# Side-chain changes in a minibinder against an Arachnia DUF4065 domain-containing protein

The surface this binder covers is mostly helical. One helix of the target, a DUF4065 domain-containing protein from Arachnia, presents a long strip of leucines and alanines with a tryptophan among them. Next to it lies a patch that mixes greasy side chains with polar groups.

Target sequence: MTTALDVLKYINEKHRPLGEVQYQKWLYYVQAWSLAWDGVPMFDDRIEAWTMGPVVPAVRLCGRVNGPSDLSAEQRARIDAVVDHYRAWTGNELIDMTHRESPWLEARGDLPESARCTAEVTHESMLREFTAQSLRGEGPKKPPLSHREPDSETVLELAARASRRWSHTLALLAE

Starting binder, 81 residues: SRAAIVKLNFLQNDRYARVVHELVREGKPEEEILKIIAALFLEQATEFPGMSEDEAKEATREFMREVRRNPPGILEYFLRR

The predicted pose of the binder on its target:
């Protein structure tokens, strides 16, 4: 599973964020849009609902960390699309945006805006919010498929596995 | 509703469009492709955060009804993506 550190290394090299507030919000939005576009997270690290918006604690104070990362071309294209969209806002503007979006608000619950909080920003909340944004035509556009073909055997095995797993249940649902 | 969000997330997911493209390229009959689409939908619905198994089955039943009303429509949708 890809880590937030892997993604940050790529972001630092390619996109050069101005500081931690910006790269933390970019990481958050990368995760959110991966869930909205693909139904799976980009990275396995926890996101928490801190006072100044969502934070990935595993990469706090990582500054300009760099080095090799094992990101696929598709992962890189998705990260680029998200960052290119959100670079239009400053770190402070991104904080304000996250404060108005349901994932941070739901994780905070009834806490005052200034209260300290380490509650997790859940995949479900991000999936729900950003799928809704996508349907309203908001946010970055999903990158087109690469003209280079992915492994057909992998794609067909996904189909075969789902069919084997669910064929009986589907027959019952069709009655 | 959670079921509506699952459906829209499913329809936007490139992996399923890719599956449909490959099944068509393999020459699979329409009926087989539609069964596979339903299986993929059910699988995603059962894995959707906060969705119960009963909710996933009901969302899938409704999706299957929608697909059966216009079977070429869902295929055309995915093939255009």
């Amino acid at each position: 599973m890809t880590t937030a550190l892997d993604v940050l290394k790529y972001i630092n090299e390619k996109h050069r964020p101005l500081g931690e507030v910006q790269y933390q919000k970019w990481l958050y939005y990368v995760q959110a849009w991966s869930l909205a576009w693909d139904g799976v997270p980009m990275f396995d690290d926890r996101i928490e609902a801190w006072t100044m918006g969502p934070v990935v604690p595993a990469v706090r104070l990582c500054g300009r960390v760099n080095g090799p990362s094992d990101l696929s071309a598709e992962q890189r294209a998705r990260i680029d699309a998200v960052v290119d969209h959100y670079r239009a806002w400053t770190g402070n503007e991104l904080i304000d945006m996250t404060h108005r979006e349901s994932p941070w608000l739901e994780a905070r619950g009834d806490l005052p805006e200034s209260a300290r909080c380490t509650a997790e920003v859940t995949h479900e909340s991000m999936l729900r919010e950003f799928t809704a944004q996508s349907l309203r035509g908001e946010g970055p556009k999903k990158p087109p498929l690469s003209h280079r073909e992915p492994d057909s055997e992998t794609v067909l095995e996904l189909a075969a596995r789902a069919s084997r797993r669910w064929s009986h249940t589907l027959a019952l649902l069709a009655e | 509703s959670r079921a509506a969000i699952v459906k829209l997330n499913f329809l936007q997911n490139d992996r399923y469009a890719r599956v449909v493209h490959e099944l068509v390229r393999e020459g699979k009959p329409e009926e087989e492709i539609l069964k596979i689409i339903a299986a993929l939908f059910l699988e995603q619905a059962t894995e959707f955060p906060g969705m119960s198994e009963d909710e996933a089955k009901e969302a899938t039943r409704e999706f299957m009804r929608e697909v059966r009303r216009n079977p070429p429509g869902i295929l055309e949708y995915f093939l255009r993506r």

Binder helices 2, 3 and 4 follow the strip from target V155 to A174, while helix 1 lies near target R128, S134 and L135. All structures and outcomes here are computed, with each effect judged by comparing predicted interfaces, and none is measured. Each mutant is built on the best design so far, which I call the reference. Changes always refer to binder residues.

## N13->E/F48->W

Versus the reference, N13->E/F48->W is predicted to bind about equally well. Both positions are in binder loops. N13 only grazes target W37 and K142, and glutamate finds no lasting partner. F48 rests on target L127, whereas tryptophan rests on target G39. The pair shows no net benefit, so neither change is kept.

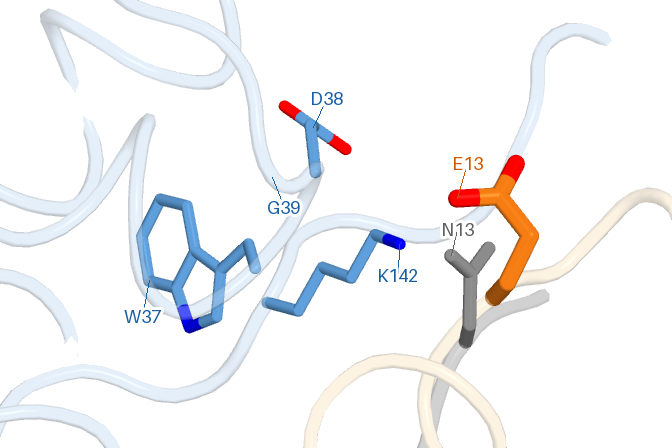
N13->E near target W37, D38 and K142, with the old side chain in gray, the new one in orange and target residues in blue. These views use one predicted model apiece and draw its polar contacts as dashes; a bond that most other predictions lack is treated as absent in the text.

## R18->Y

After R18->Y, the predicted affinity for the target is higher. In helix 2, arginine forms a salt bridge with target E149, hydrogen-bonds to the backbone of P150 and touches V155. Tyrosine instead lies against target L145, E149 and P150 and hydrogen-bonds to the backbone of R148. A broad ring with a polar tip seems to suit this target loop better than a flexible charge.

Helix 1 adjusts too, gaining contacts with target A132, S134 and K142 while losing binder R2's salt bridge to target E124 and I5's contact with target R128. This mutant becomes the reference.

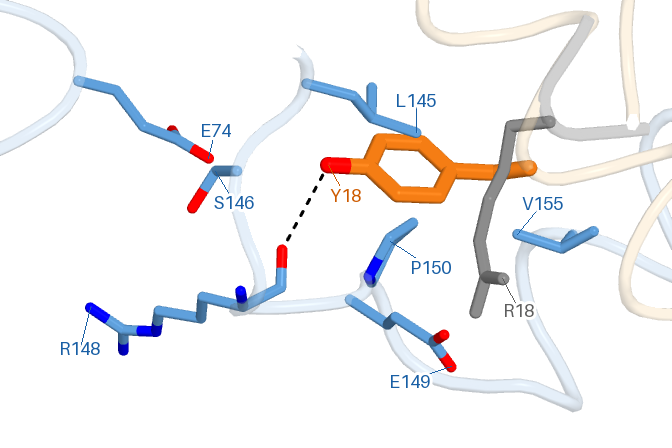
R18->Y beside target L145, R148, E149 and P150.

## Q12->V

As far as binding the target goes, Q12->V is predicted to be highly detrimental. Q12, in helix 1, leans on target W37 and hydrogen-bonds to S134, with a backbone hydrogen bond to K142 as well. The valine mutant cannot be placed on the target with confidence. Valine is short and has no polar group, so it probably cannot replace glutamine's reach or side-chain bonding. Q12 stays.

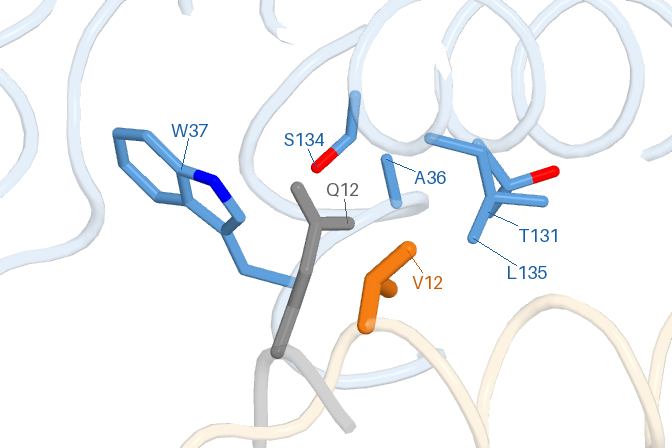
Q12->V with target W37, S134 and L135.

## I5->L

Compared with the reference, I5->L is expected to bind about as well. Isoleucine in helix 1 sits against target T131 and A132, and leucine keeps both and also reaches L135. Either hydrophobic shape appears to fit, but the added contact brings no clear gain, and I5 remains.

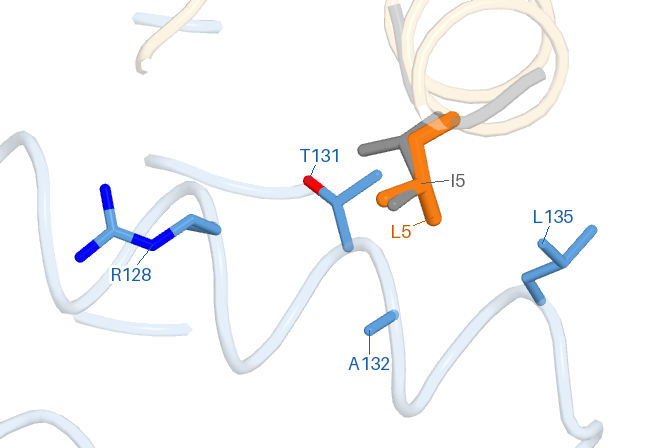
I5->L next to target T131, A132 and L135.

## L8->Q

With L8->Q, the computed affinity is essentially the same. This helix 1 leucine touches target T131, S134 and L135. Glutamine still covers T131 and L135 and now hydrogen-bonds to S134, while binder Y18 loses its bond to the target R148 backbone. The partly polar patch seems to accept either residue. The reference keeps leucine.

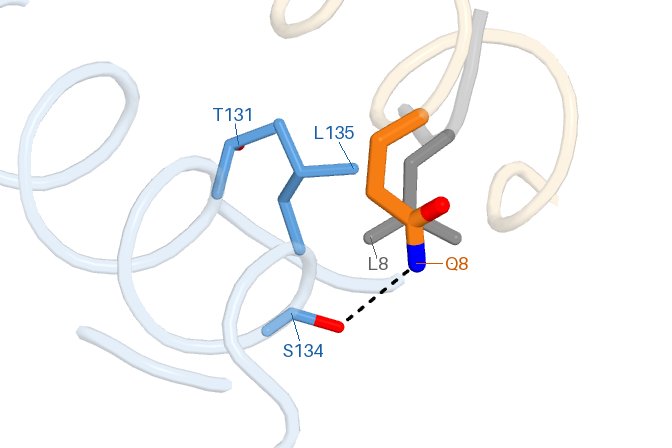
L8->Q against target T131, S134 and L135.

## R81->Q

For binding, R81->Q comes out neutral in the prediction. The binder's C-terminal arginine sits near target K142, a like charge. Glutamine removes that pairing but makes no steady contact of its own. The repulsion may cost little at a mobile chain end, and the change is dropped.

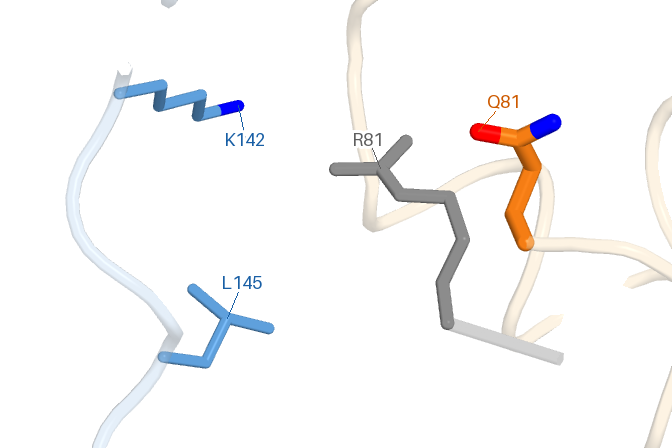
R81->Q near target K142 and L145.

## L8->K/D14->P

Against the reference, L8->K/D14->P is predicted to bind far worse, and no reliable bound arrangement emerges. L8 normally covers target T131, S134 and L135. D14, at the start of helix 2, lies near the like-charged target D38, but forms salt bridges with R78 and K142 and touches L145.

Proline cannot make those bridges and constrains the backbone, while lysine brings a charge to a partly greasy patch. Either could be responsible, and both are discarded.

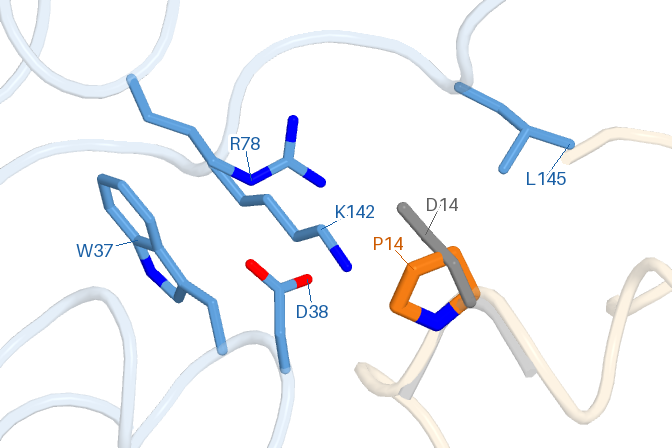
D14->P with target D38, R78, K142 and L145, the mutant laid onto the reference's pose.

## I5->R

After I5->R, the modelled affinity is lower. Arginine gives up isoleucine's contacts with target T131 and A132 and settles on nothing else. The binder shifts: its L8 moves from target S134 and L135 to L127, and its L11 takes up L135. Since leucine is tolerated at position 5, a hydrophobic side chain there probably helps seat helix 1. The reference is unchanged.

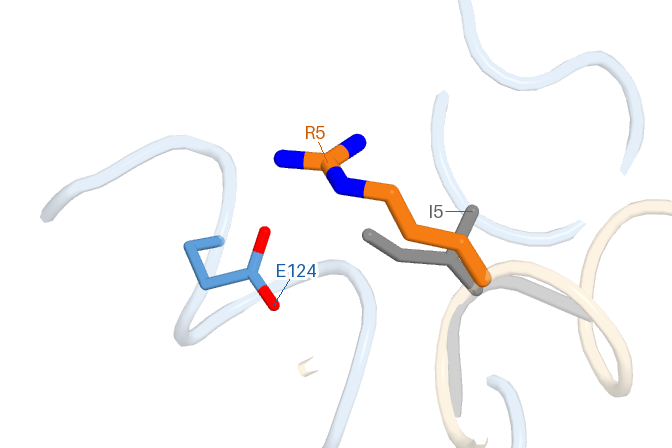
I5->R with target E124, the old binder laid onto the new pose.

## N13->Q

As far as predicted binding goes, N13->Q is neutral. In the current reference, this loop asparagine hydrogen-bonds to the backbone of target D38, whereas the longer glutamine simply rests against D38. Elsewhere, binder Y16 gains target L158 and binder Y18 loses E149. The hydrogen bond looks dispensable, but nothing is gained overall, so N13 stays.

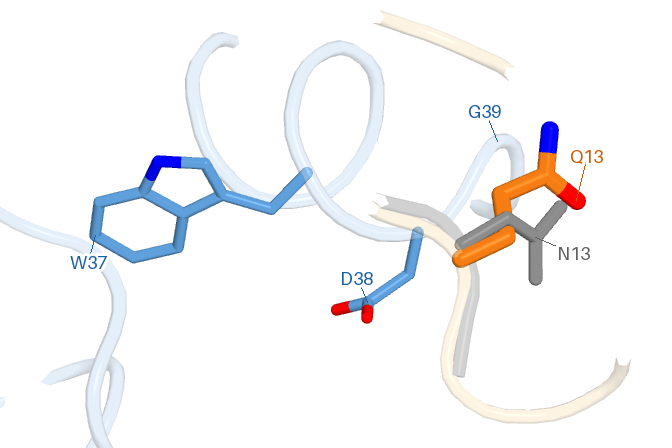
N13->Q beside target W37, D38 and G39.

## Y18->L/K57->E

Versus the reference, Y18->L/K57->E is expected to bind worse. Leucine at 18 retains target L145 and P150 but loses E149 and the hydrogen bond to the R148 backbone. In helix 4, glutamate at 57 touches target L173 just as lysine does. A new salt bridge from binder E47 to target R165 does not rescue the mutant.

The lost tyrosine contacts are a plausible cause, although the charge reversal at 57 may contribute. Neither change is kept.

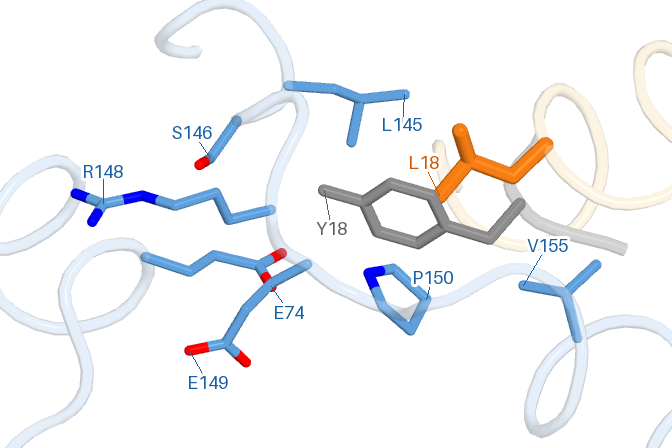
Y18->L with target L145, R148, E149 and P150.

## L8->Q/A38->P

After L8->Q/A38->P, the computed affinity is higher. Q8 again hydrogen-bonds to target S134 while touching T131 and L135. Proline at 38, in helix 3, meets target L170 as alanine does. Nearby, binder E43 gains target A162 and K57 gains T169, while L42 loses L170.

Because L8->Q alone is neutral on the same reference, the gain likely comes from the proline or from the combination. Proline may slightly reshape helix 3 against the strip, but its direct contact does not explain the result. Both changes enter the reference.

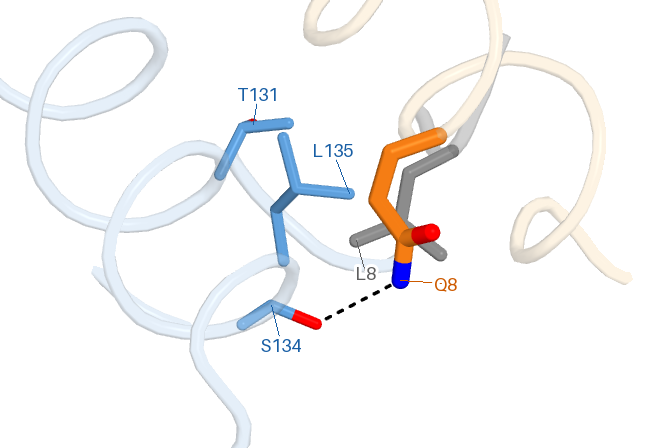
L8->Q among target T131, S134 and L135.

## D14->N/T60->V

For binding the target, D14->N/T60->V is predicted to be strongly detrimental. Asparagine at 14 keeps target L145 but loses the salt bridges to R78 and K142. In helix 4, valine at 60 touches target L170 where threonine touches L173. Helix 1 also loosens, with binder Q8 losing its bond to target S134 and binder Q12 losing A36 and W37.

Removing the negative charge is a reasonable suspect, but its effect cannot be separated from the valine's. The mutant is set aside.

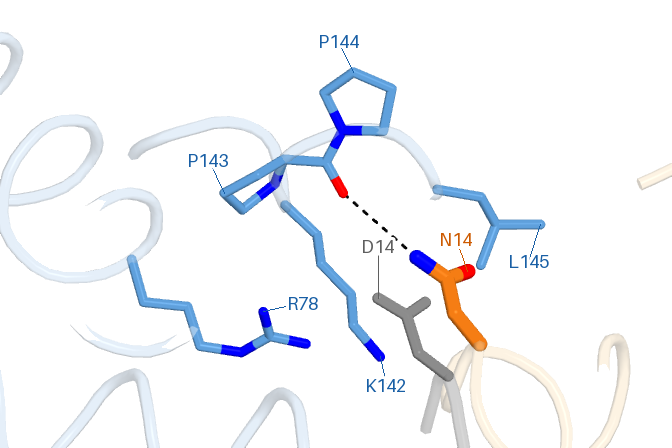
D14->N near target R78, K142 and L145.

## T60->V/R68->I

Relative to the reference, T60->V/R68->I is modelled to bind far worse, with no trustworthy placement on the target. Both positions are in helix 4, where T60 contacts target L173 and R68 only brushes A174. These modest contacts do not explain so large a drop. Both mutants carrying T60->V fare badly, which casts suspicion on it, but it is never tested alone. T60 and R68 remain.

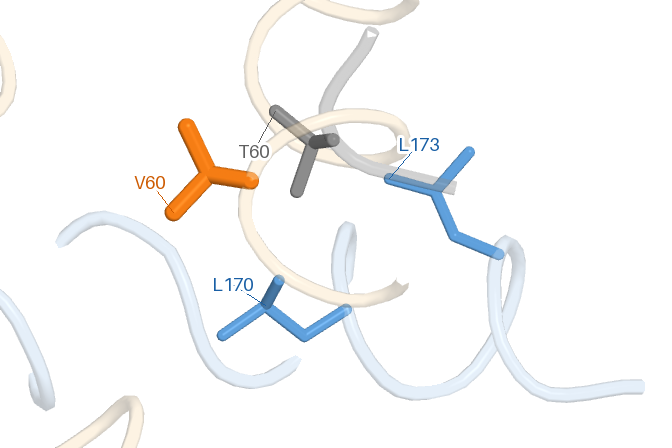
T60->V with target L170 and L173, the mutant laid onto the reference's pose.

## E43->P

After E43->P, the expected affinity is much lower, and the prediction finds no dependable complex. E43 in helix 3 lies against target A162 and forms a salt bridge with R165. Proline removes the charge and lacks the backbone NH that a helix needs, so it probably harms both the contact and the helix carrying it. Proline's acceptability at 38 does not extend to 43, and glutamate stays.

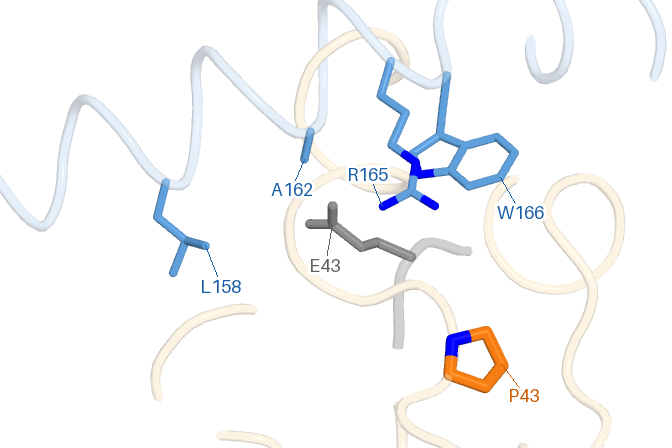
E43->P with target A162, R165 and W166, the mutant laid onto the reference's pose.

## Q12->F

As far as binding goes, Q12->F is computed to be very detrimental. Glutamine here hydrogen-bonds to target S134 and the A36 backbone and leans on W37. Phenylalanine has only a backbone hydrogen bond to target K142, and binder Q8 and N9 lose their bonds to target S134 and A36, respectively. With small and large nonpolar replacements both doing badly, the amide itself probably matters. Q12 is retained.

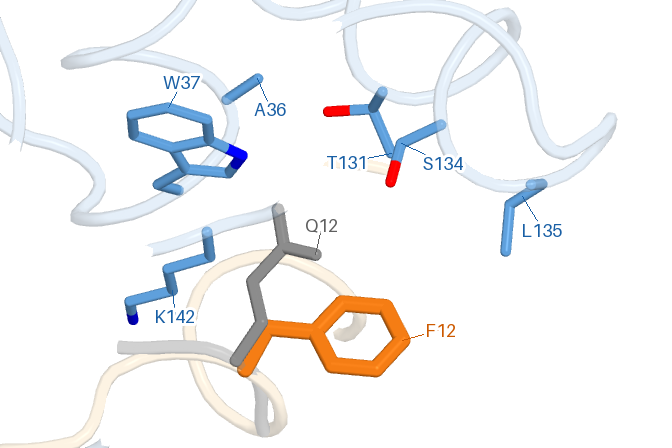
Q12->F with target A36, W37, S134 and K142.

## R2->G

Versus the reference, R2->G is predicted to bind better. By now this helix 1 arginine has no stable target contact, and glycine has none either. Binder L23 gains target L156, while binder N9 loses its bond to the target A36 backbone. The effect looks indirect, and the contacts offer no clear reason for it. The change is kept.

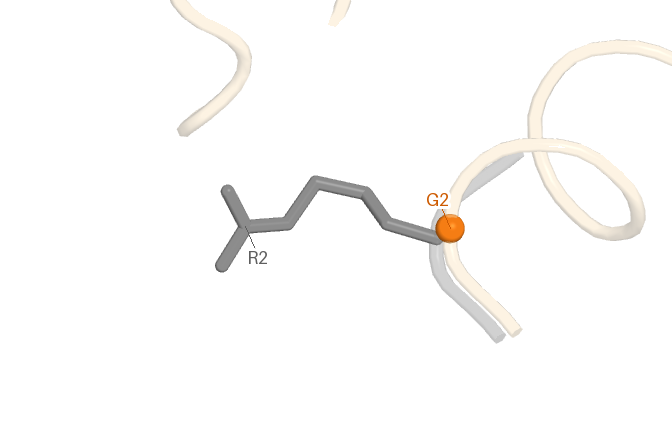
R2->G, with no target residue close enough to be drawn.

## The best design and what the target favors

The best design carries R2->G/L8->Q/R18->Y/A38->P. It is predicted to bind far better than the starting binder, and its modelled interface is confident.

Final sequence: SGAAIVKQNFLQNDRYAYVVHELVREGKPEEEILKIIPALFLEQATEFPGMSEDEAKEATREFMREVRRNPPGILEYFLRR

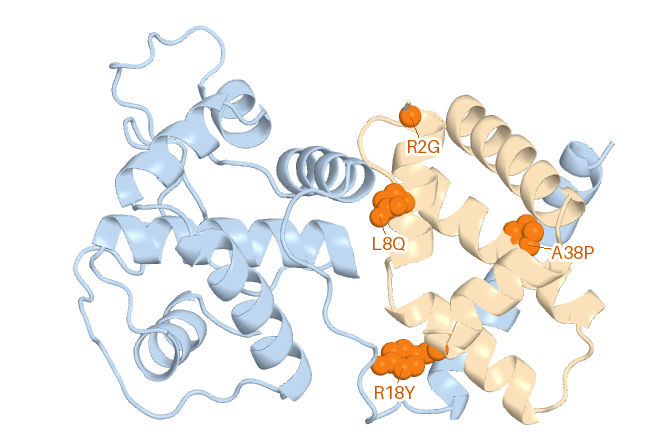
The whole final complex, with the target pale blue, the binder pale orange and side chains that differ from the start as orange spheres.

The predictions favor a largely nonpolar face along target V155 to A174. Binder V19, L23, I36, P38, A39, L40, L42 and M64 supply it, though most are never varied. Beside that face, they favor keeping glutamate at binder 43, opposite target R165.

On binder helix 1, the predictions favor isoleucine or leucine at 5 and glutamine at 12, which bonds to target A36 and S134. Position 8 accepts leucine or glutamine, with glutamine doing best alongside P38. On helix 2, tyrosine at 18 is favored against the target loop from L145 to P150. Aspartate at 14, bridging target R78 and K142, also looks worth keeping, though that evidence comes only from double mutants. Binder positions 13 and 81 tolerate the polar replacements tried, and position 2 favors glycine over arginine.

The predictions argue against arginine at binder 5, nonpolar residues at 12 and proline at 43. With less certainty, they also warn against removing the charge at 14 or putting valine at 60.